The target is a chagasin domain-containing protein from Mycobacteroides, of the I42 family of proteinase inhibitors; the sequence may represent one domain of it.

Target sequence: MRGWGLAVLLVGAVGCSSPVEQVSPSRTPVSSPGADVVATDFDNGGRVQLRVGQVFDIVLADDYETTNCQWHDKNGYDWAVLQPLGSLYDPHKKPPDGSQNATYTSRFTAKGPGAVHVTLSEEDNAYPPRVARSFSIDVDVTTESVNS

Starting binder, a 74-residue minibinder: MKKKKKYKYLVEVFYKEGGKEKKVKFVFDDDDDDDDDELLELLEFLSKKEVLFVRIDGGKNSESLFEEILRFFR

Predicted structure:
Amino acid sequence: MRGWGLAVLLVGAVGCSSPVEQVSPSRTPVSSPGADVVATDFDNGGRVQLRVGQVFDIVLADDYETTNCQWHDKNGYDWAVLQPLGSLYDPHKKPPDGSQNATYTSRFTAKGPGAVHVTLSEEDNAYPPRVARSFSIDVDVTTESVNS
Amino acid sequence: MKKKKKYKYLVEVFYKEGGKEKKVKFVFDDDDDDDDDELLELLEFLSKKEVLFVRIDGGKNSESLFEEILRFFR
Repeated sequence: MRGWGLAVLLVGAVGCSSPVEQVSPSRTPVSSPGADVVATDFDNGGRVQLRVGQVFDIVLADDYETTNCQWHDKNGYDWAVLQPLGSLYDPHKKPPDGSQNATYTSRFTAKGPGAVHVTLSEEDNAYPPRVARSFSIDVDVTTESVNS
Repeated sequence: MKKKKKYKYLVEVFYKEGGKEKKVKFVFDDDDDDDDDELLELLEFLSKKEVLFVRIDGGKNSESLFEEILRFFR
């Protein structure tokens, strides 16, 4: 009956609502209809390779209705390489690992060859806003479209 | 006495007009019946403005809306 439990208790979600729960992280691929390439919370700090014309989604755990924090795209990258199309907060689509009750999706299209660094920031409504979480990914876009 | 939100989803359109960045919101109340008029108004707006991107605070069927709106920009 013992020897388990609360090894990792401290959820340091500062500047937003209260911490949610203790959960073991899981590596579960997430499909996003209409996207050719999908990155998730697991890909934070990583990189992805796209071909010109591909649609790329970043799909993150979210719970705006509980936390009052929203994901924002900082938009500082070169839109001639990677163009943002829009974002969706979906209160009915949960991340596969069950870490939160909803998902946030940011969708892009690869416009031209190059490399960009994408940064998303989950912020509260305070002044100045506090950052609860951040996500970043390096994106390389090439004109090569086939594996062969 | 707390009521849930009145709309099914909210679409924020960020656009450029006269060299300035602007934002407009479209509210969708029902996903089954009369959304066609509101959707047509949104699509007409997207076709006439220099749209930068859209932000959707979704509800039921919001993935279909996301797909439909974003096809417009491809």

The site centred on the target strand from Pro84 to Asp90, with Trp79, Tyr64, Gln70, Lys93 and Arg107 around it. The starting binder met it with its third strand and second helix, and served as the first working design. Every structure here was computed, and every outcome is a model's rating of the interface, not a measurement.

## Trial 1

K5R+G59N+F66I changed two binder loop residues and one in the helix. Lys5 had grazed target Glu65, Gly59 had brushed Asp90 through His92, and Phe66 had rested on Gly86, Ser87, Leu88 and Arg107. The variant scored far below the working design and could not be placed reliably. Losing the broad aromatic ring was a plausible cause, though the loop swaps may have contributed.

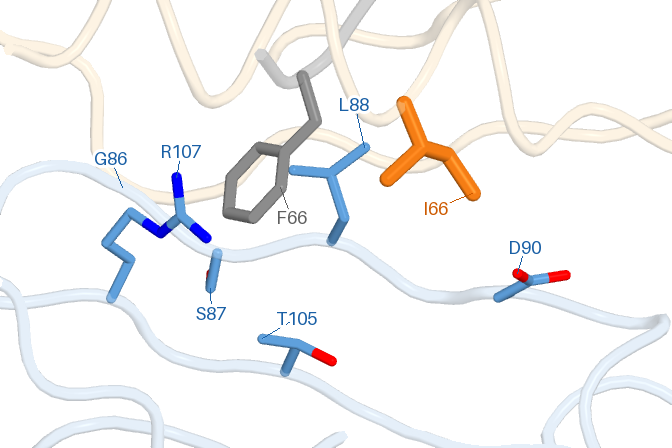
F66I near target Gly86, Ser87, Leu88 and Arg107, with the old side chain gray, the new one orange and target residues blue. Dashes in these pictures mark polar contacts in a single prediction; some don't hold up in repeat predictions, and the text doesn't count them.

## Trial 2

D57N+F66L+E67P replaced binder Phe66 along with Asp57, a strand residue skimming target Tyr64 and Tyr89, and Glu67, which formed a salt bridge with target Arg107. Predicted binding was far weaker, with no dependable pose. Proline cannot make that bridge and probably disturbed the helix.

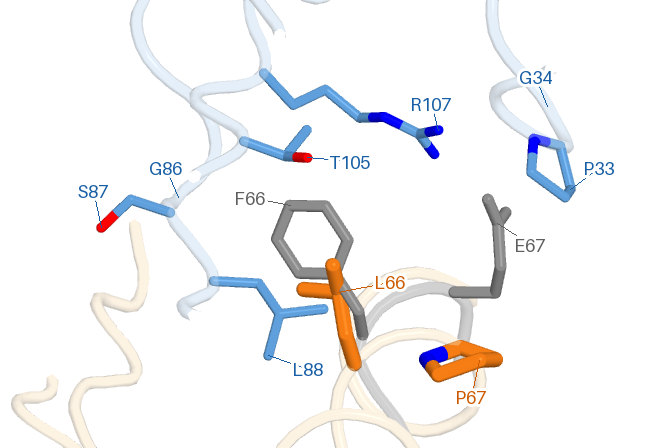
F66L and E67P near target Pro33, Leu88 and Arg107.

## Trial 3

I56F+F66L altered both binder side chains lying against target Leu88. Ile56 also made backbone hydrogen bonds with target Ser87 and Tyr89. The pair scored far below the working design, and its placement was uncertain. Enlarging one side chain apparently did not compensate for shrinking the other.

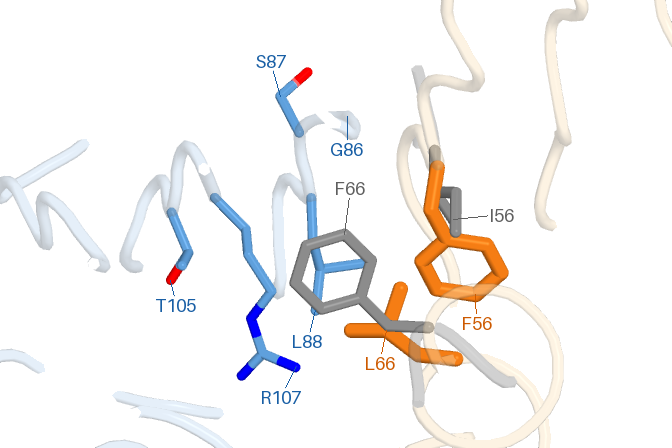
I56F and F66L by target Ser87, Leu88 and Arg107, with the variant laid onto the earlier design's pose.

## Trial 4

In K3Y+D57F, binder Lys3 had no lasting target contact, and Asp57 only skimmed target Tyr64 and Tyr89. The variant scored above the working design and replaced it. Phe57 lay against target Gln70 and Tyr89, and binder Phe53 gained contact with Trp79. An aromatic ring likely suited the tyrosine surface better than a carboxylate, but Tyr3, although it made no steady contact, could not be ruled out.

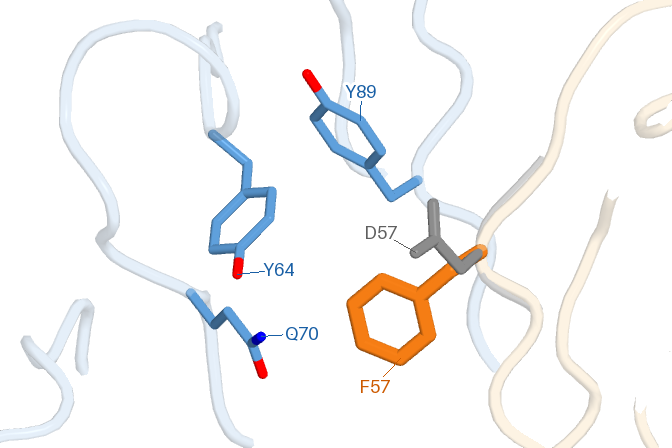
D57F beside target Tyr64, Gln70 and Tyr89.

## Trial 5

V54Y+L70Y put tyrosines at binder Val54, whose backbone paired with target Leu85 and Ser87, and Leu70, a helix residue touching Leu85 and Arg107. This design was predicted to bind more weakly. Tyr54 kept the pairing and added contact with target Leu85 and Gly86, while Tyr70 exchanged target Arg107 for Val55. Binder Glu67 also gained a hydrogen bond to the target Gly34 backbone. The extra contacts did not explain the decline; the rings may have crowded the fit.

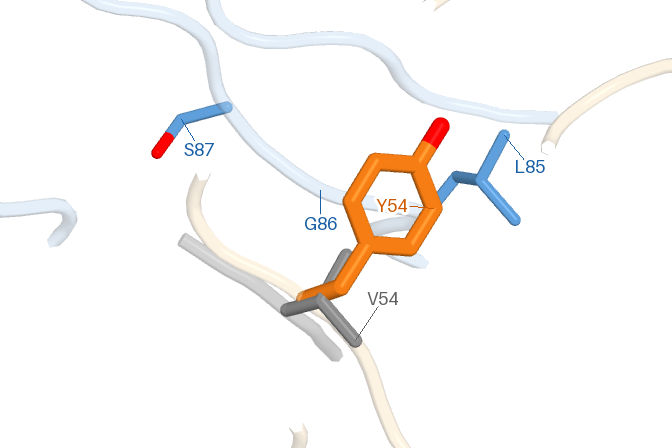
V54Y beside target Leu85, Gly86 and Ser87.

## Trial 6

L52N+E67F changed binder Leu52, which leaned on target Trp79, and Glu67, the partner of Arg107. It scored below the working design. Asn52 left the tryptophan and only brushed target Gln83 through Leu85, while Phe67 lay against Pro33 and Arg107. That packing seemingly did not repay the loss of a hydrophobic contact and a charge pair.

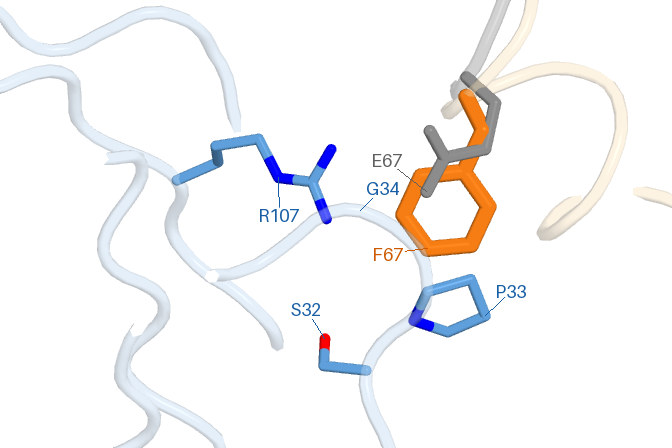
E67F near target Pro33, Gly34 and Arg107.

## Trial 7

R55S+I56K fell in the middle of the binder strand. Arg55 had hydrogen-bonded to target His72 and the Trp71 backbone, and Ile56 had covered Leu88. The result was far below the working design, with no trustworthy arrangement. A charged lysine against leucine was a likely liability, though the serine could also have mattered.

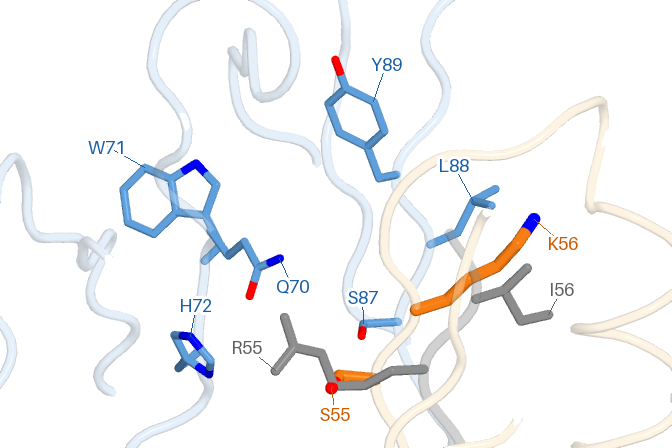
R55S and I56K near target Trp71, His72, Ser87 and Leu88.

## Trial 8

I56P+F66H again replaced the binder residues flanking target Leu88. The variant was predicted to bind far more weakly and found no convincing position. Proline lacks the backbone NH used in strand pairing, and histidine is more polar than phenylalanine, so either could have undermined this patch.

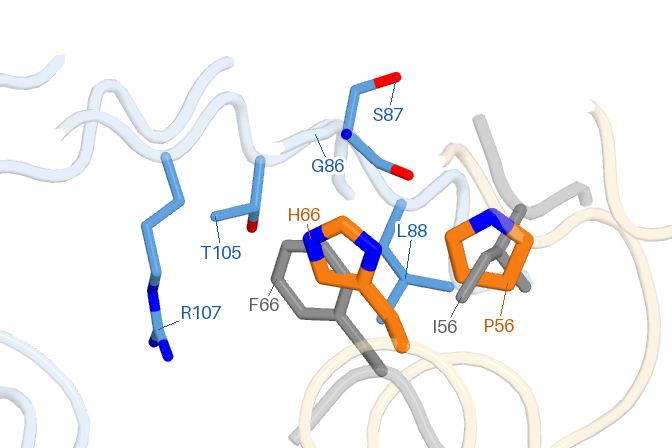
I56P and F66H by target Ser87, Leu88 and Arg107, with the variant superimposed on the earlier design's pose.

## Trial 9

R55S+G59D+R74Q replaced binder Arg55, bonded to target Trp71 and His72; Gly59, lightly touching Pro91 and His92; and Arg74, which had no steady partner. It scored far below the working design. Ser55 hydrogen-bonded to target Ser87 instead, binder Phe53 gained contact with Gly86, and Gln74 stayed free. Asp59 sat near target Asp90, so repulsion or lost glycine flexibility may have hurt.

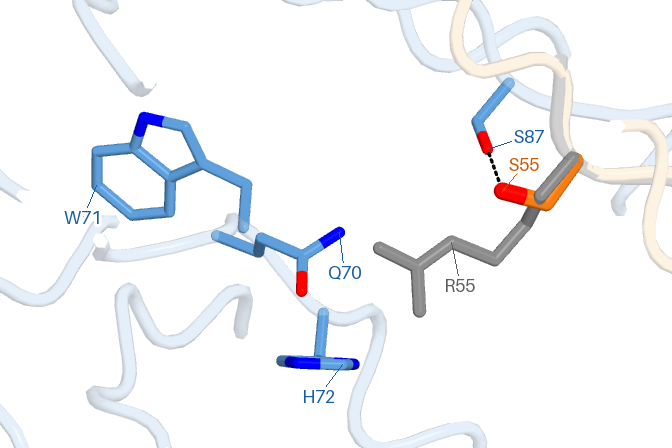
R55S among target Gln70, Trp71, His72 and Ser87.

## Trial 10

F53S+I56F+G59S changed binder Phe53 on target Trp79, Ile56 on Leu88, and Gly59 near Pro91 and His92. Predicted binding fell far, and the pose was unresolved. Serine offered little to cover a tryptophan, and phenylalanine may have been too large at 56, as in trial 3.

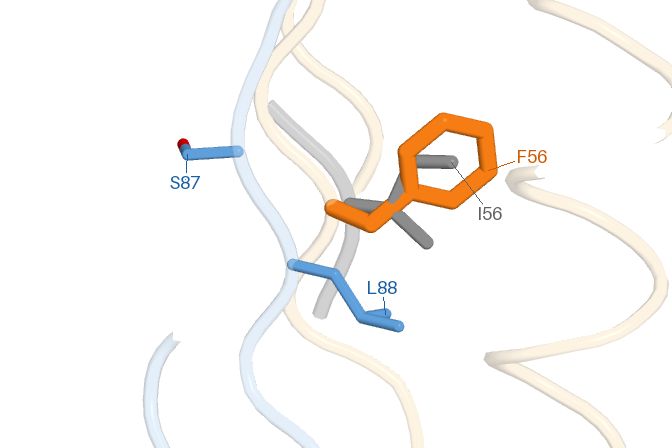
I56F beside target Ser87 and Leu88.

## Trial 11

E67Q+R74T neutralized binder Glu67, paired with target Arg107, and Arg74, which lacked a steady contact. The variant scored about level with the working design and was not kept. Gln67 hydrogen-bonded to Arg107 and the target Pro33 backbone, while Thr74 remained unengaged. A polar side chain of the same reach appeared able to stand in for the salt bridge.

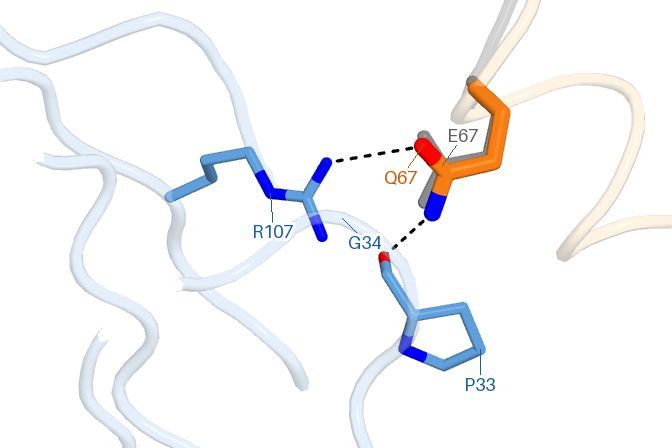
E67Q near target Pro33, Gly34 and Arg107.

## Trial 12

L52I+F57K+E63S touched separate parts of the interface. Binder Leu52 had met target Trp79, Phe57 had met Gln70 and Tyr89, and Glu63 had bridged to Lys93 while lying near the like charge of Asp90. The design fell far below the working one and could not be placed with confidence. Losing the ring and the salt bridge together may have been responsible.

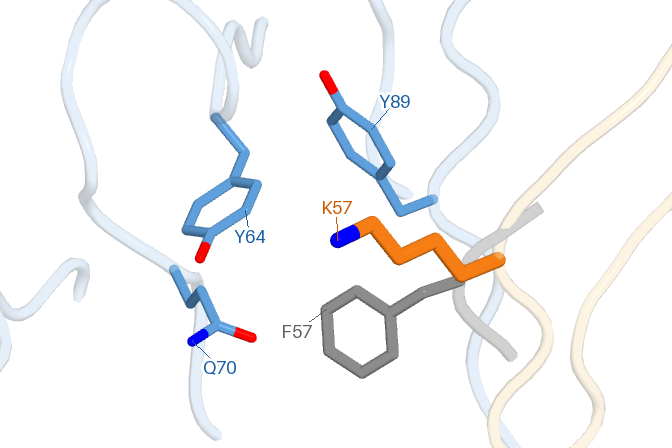
F57K beside target Tyr64, Gln70 and Tyr89.

## Trial 13

F14S+F53R replaced binder Phe14, in the first strand without steady target contact, and Phe53, against target Trp79. It was predicted to bind far more weakly. Arg53 only grazed Trp79 and Pro84 through Gly86, suggesting a poor match for this hydrophobic surface. Ser14 made no lasting contact either, but may have loosened the binder's fold.

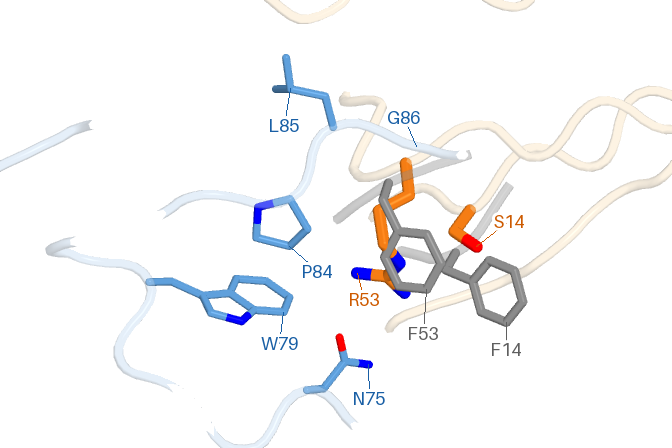
F53R and F14S, with target Trp79, Pro84, Leu85 and Gly86.

## Trial 14

F53Y+F57D changed the binder rings touching target Trp79 at one end of the strand and Gln70 and Tyr89 at the other. The score was essentially unchanged, and the working design stayed. Tyr53 held Trp79 and added target Leu85, while Asp57 again only skimmed Tyr64 and Tyr89. Either tyrosine offset the loss, or Phe57 mattered less than trial 4 suggested.

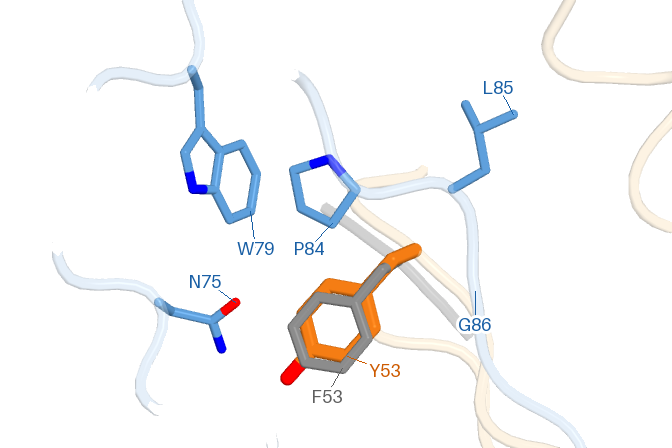
F53Y near target Trp79, Pro84 and Leu85.

## Trial 15

F53M+E63V+E67D replaced binder Phe53 on target Trp79, plus the glutamates paired with target Lys93 and Arg107. It scored far below the working design, without a reliable pose. Valine cannot form a salt bridge, aspartate may have been too short, and methionine lacks the ring; their effects could not be separated.

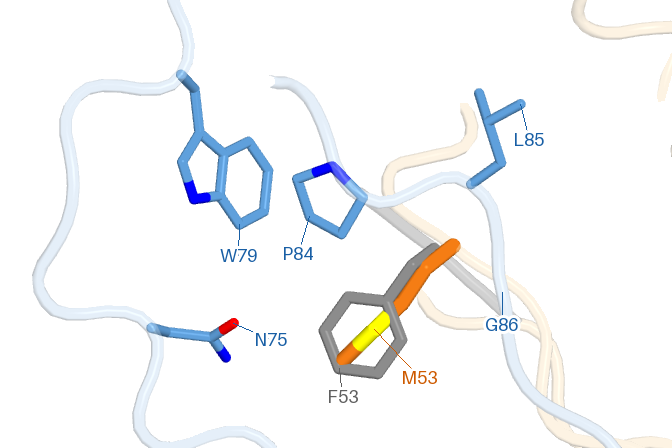
F53M near target Trp79, Pro84 and Leu85.

## Trial 16

K60S+E67K changed binder Lys60, a loop residue brushing target His92, and reversed the charge facing Arg107. Predicted binding was weaker. Ser60 still brushed His92, whereas Lys67 lost Arg107 and rested on target Pro33. The broken charge pair was the likelier cause.

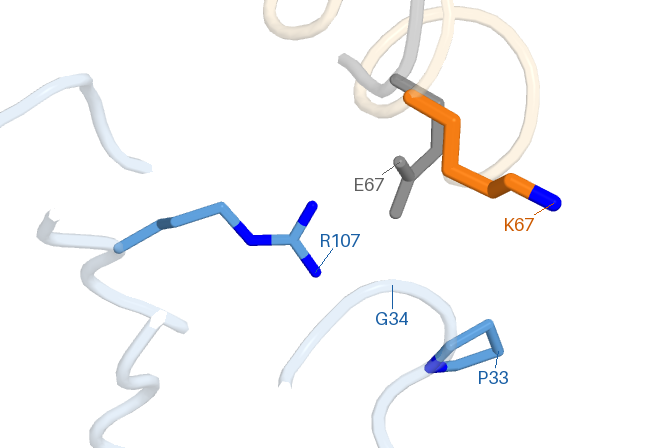
E67K near target Pro33, Gly34 and Arg107.

## Trial 17

R55D+L70M+R74Q replaced binder Arg55, bonded to target Trp71 and His72; Leu70, against Leu85 and Arg107; and the unengaged Arg74. The variant scored above the working design and was carried forward. Asp55 hydrogen-bonded to both the side chain and backbone of target Ser87. Met70 kept leucine's partners, Gln74 stayed free, and binder Phe66 lost contact with Gly86. Aspartate may have braced the strand pairing, but no swap was isolated, and serine's bond to Ser87 had not rescued trial 9.

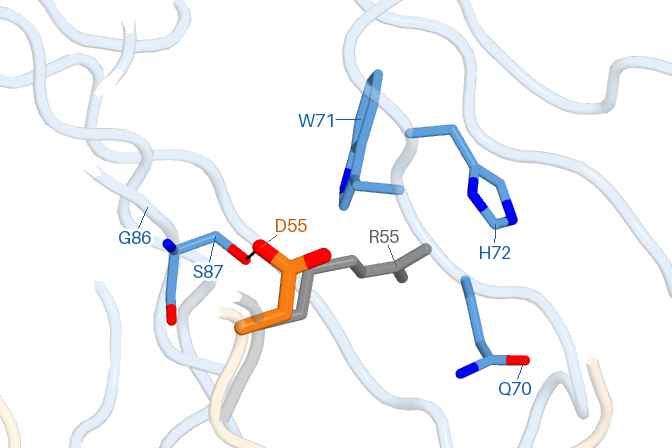
R55D among target Trp71, His72, Gly86 and Ser87.

## Trial 18

E63R+E67I replaced the binder helix glutamates that bridged to target Lys93 and Arg107. The pair scored below the working design. Arg63 reached target Leu88 but put a positive charge near Lys93, and Ile67 had no steady contact. Losing both bridges probably outweighed any relief from repulsion by target Asp90.

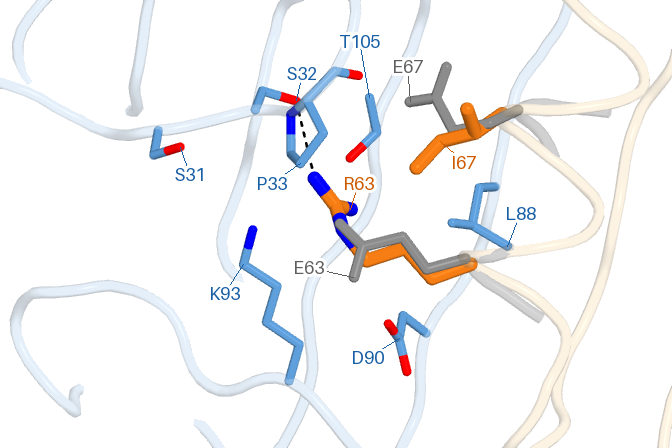
E63R and E67I near target Pro33, Leu88, Asp90 and Lys93.

## Trial 19

M1Q+F73L changed binder Met1, which grazed target Gln70, and Phe73, which lay against Leu85 at the helix end. This variant was predicted to bind more tightly and became the working design. Gln1 had no steady contact and Leu73 only brushed Leu85, but binder Met70 gained target Gly86 and Gln74 settled onto Leu85. The smaller residue may have let its neighbours approach, though the two swaps were not separated.

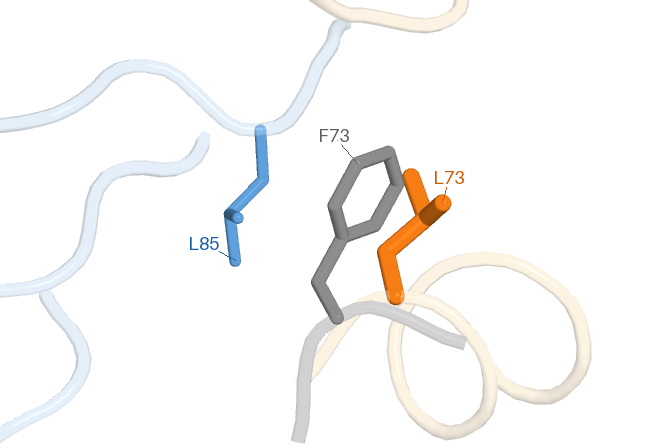
F73L beside target Leu85.

## The resulting design

The best design overall came from trial 19 and carried M1Q+K3Y+R55D+F57 in place of Asp57, together with L70M+F73L+R74Q. It scored far above the start, with a confidently predicted interface in which binder Phe57 lay against target Tyr64 and Tyr89.

Final sequence: QKYKKKYKYLVEVFYKEGGKEKKVKFVFDDDDDDDDDELLELLEFLSKKEVLFVDIFGGKNSESLFEEIMRFLQ

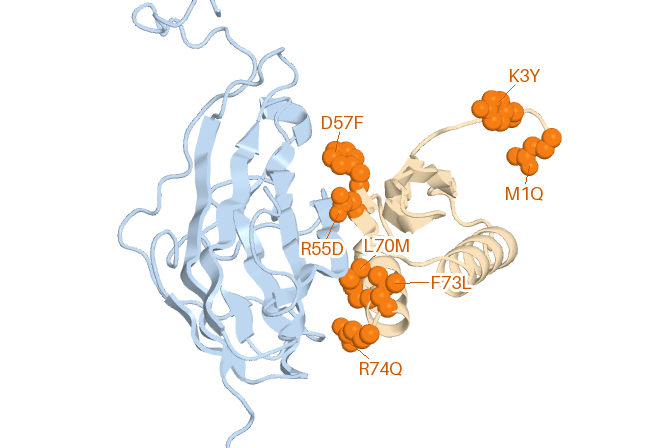
The whole final complex, with the target pale blue, the binder pale orange and side chains that differ from the start as orange spheres.

## What the target wants

The predictions favored a binder strand paired with target Leu85, Ser87 and Tyr89 through the backbones of Val54, Ile56 and Gly58. Binder Ile56 and Phe66 enclosed target Leu88, and every variant replacing either scored far lower, always alongside other swaps. Target Trp79 was best served by binder Leu52 and an aromatic residue at 53. Aspartate at 55 suited target Ser87, while the case for phenylalanine at 57 was less certain.

On the binder helix, the predictions favored glutamate at 63 for target Lys93, glutamate or glutamine at 67 for Arg107, and methionine or leucine at 70 over Leu85, with Leu73 and Gln74 alongside. They argued against proline in the contacting strand or helix, polar or charged residues at 52, 53 and 56, positive charges at 63 and 67, paired tyrosines at 54 and 70, and, tentatively, replacing Gly59.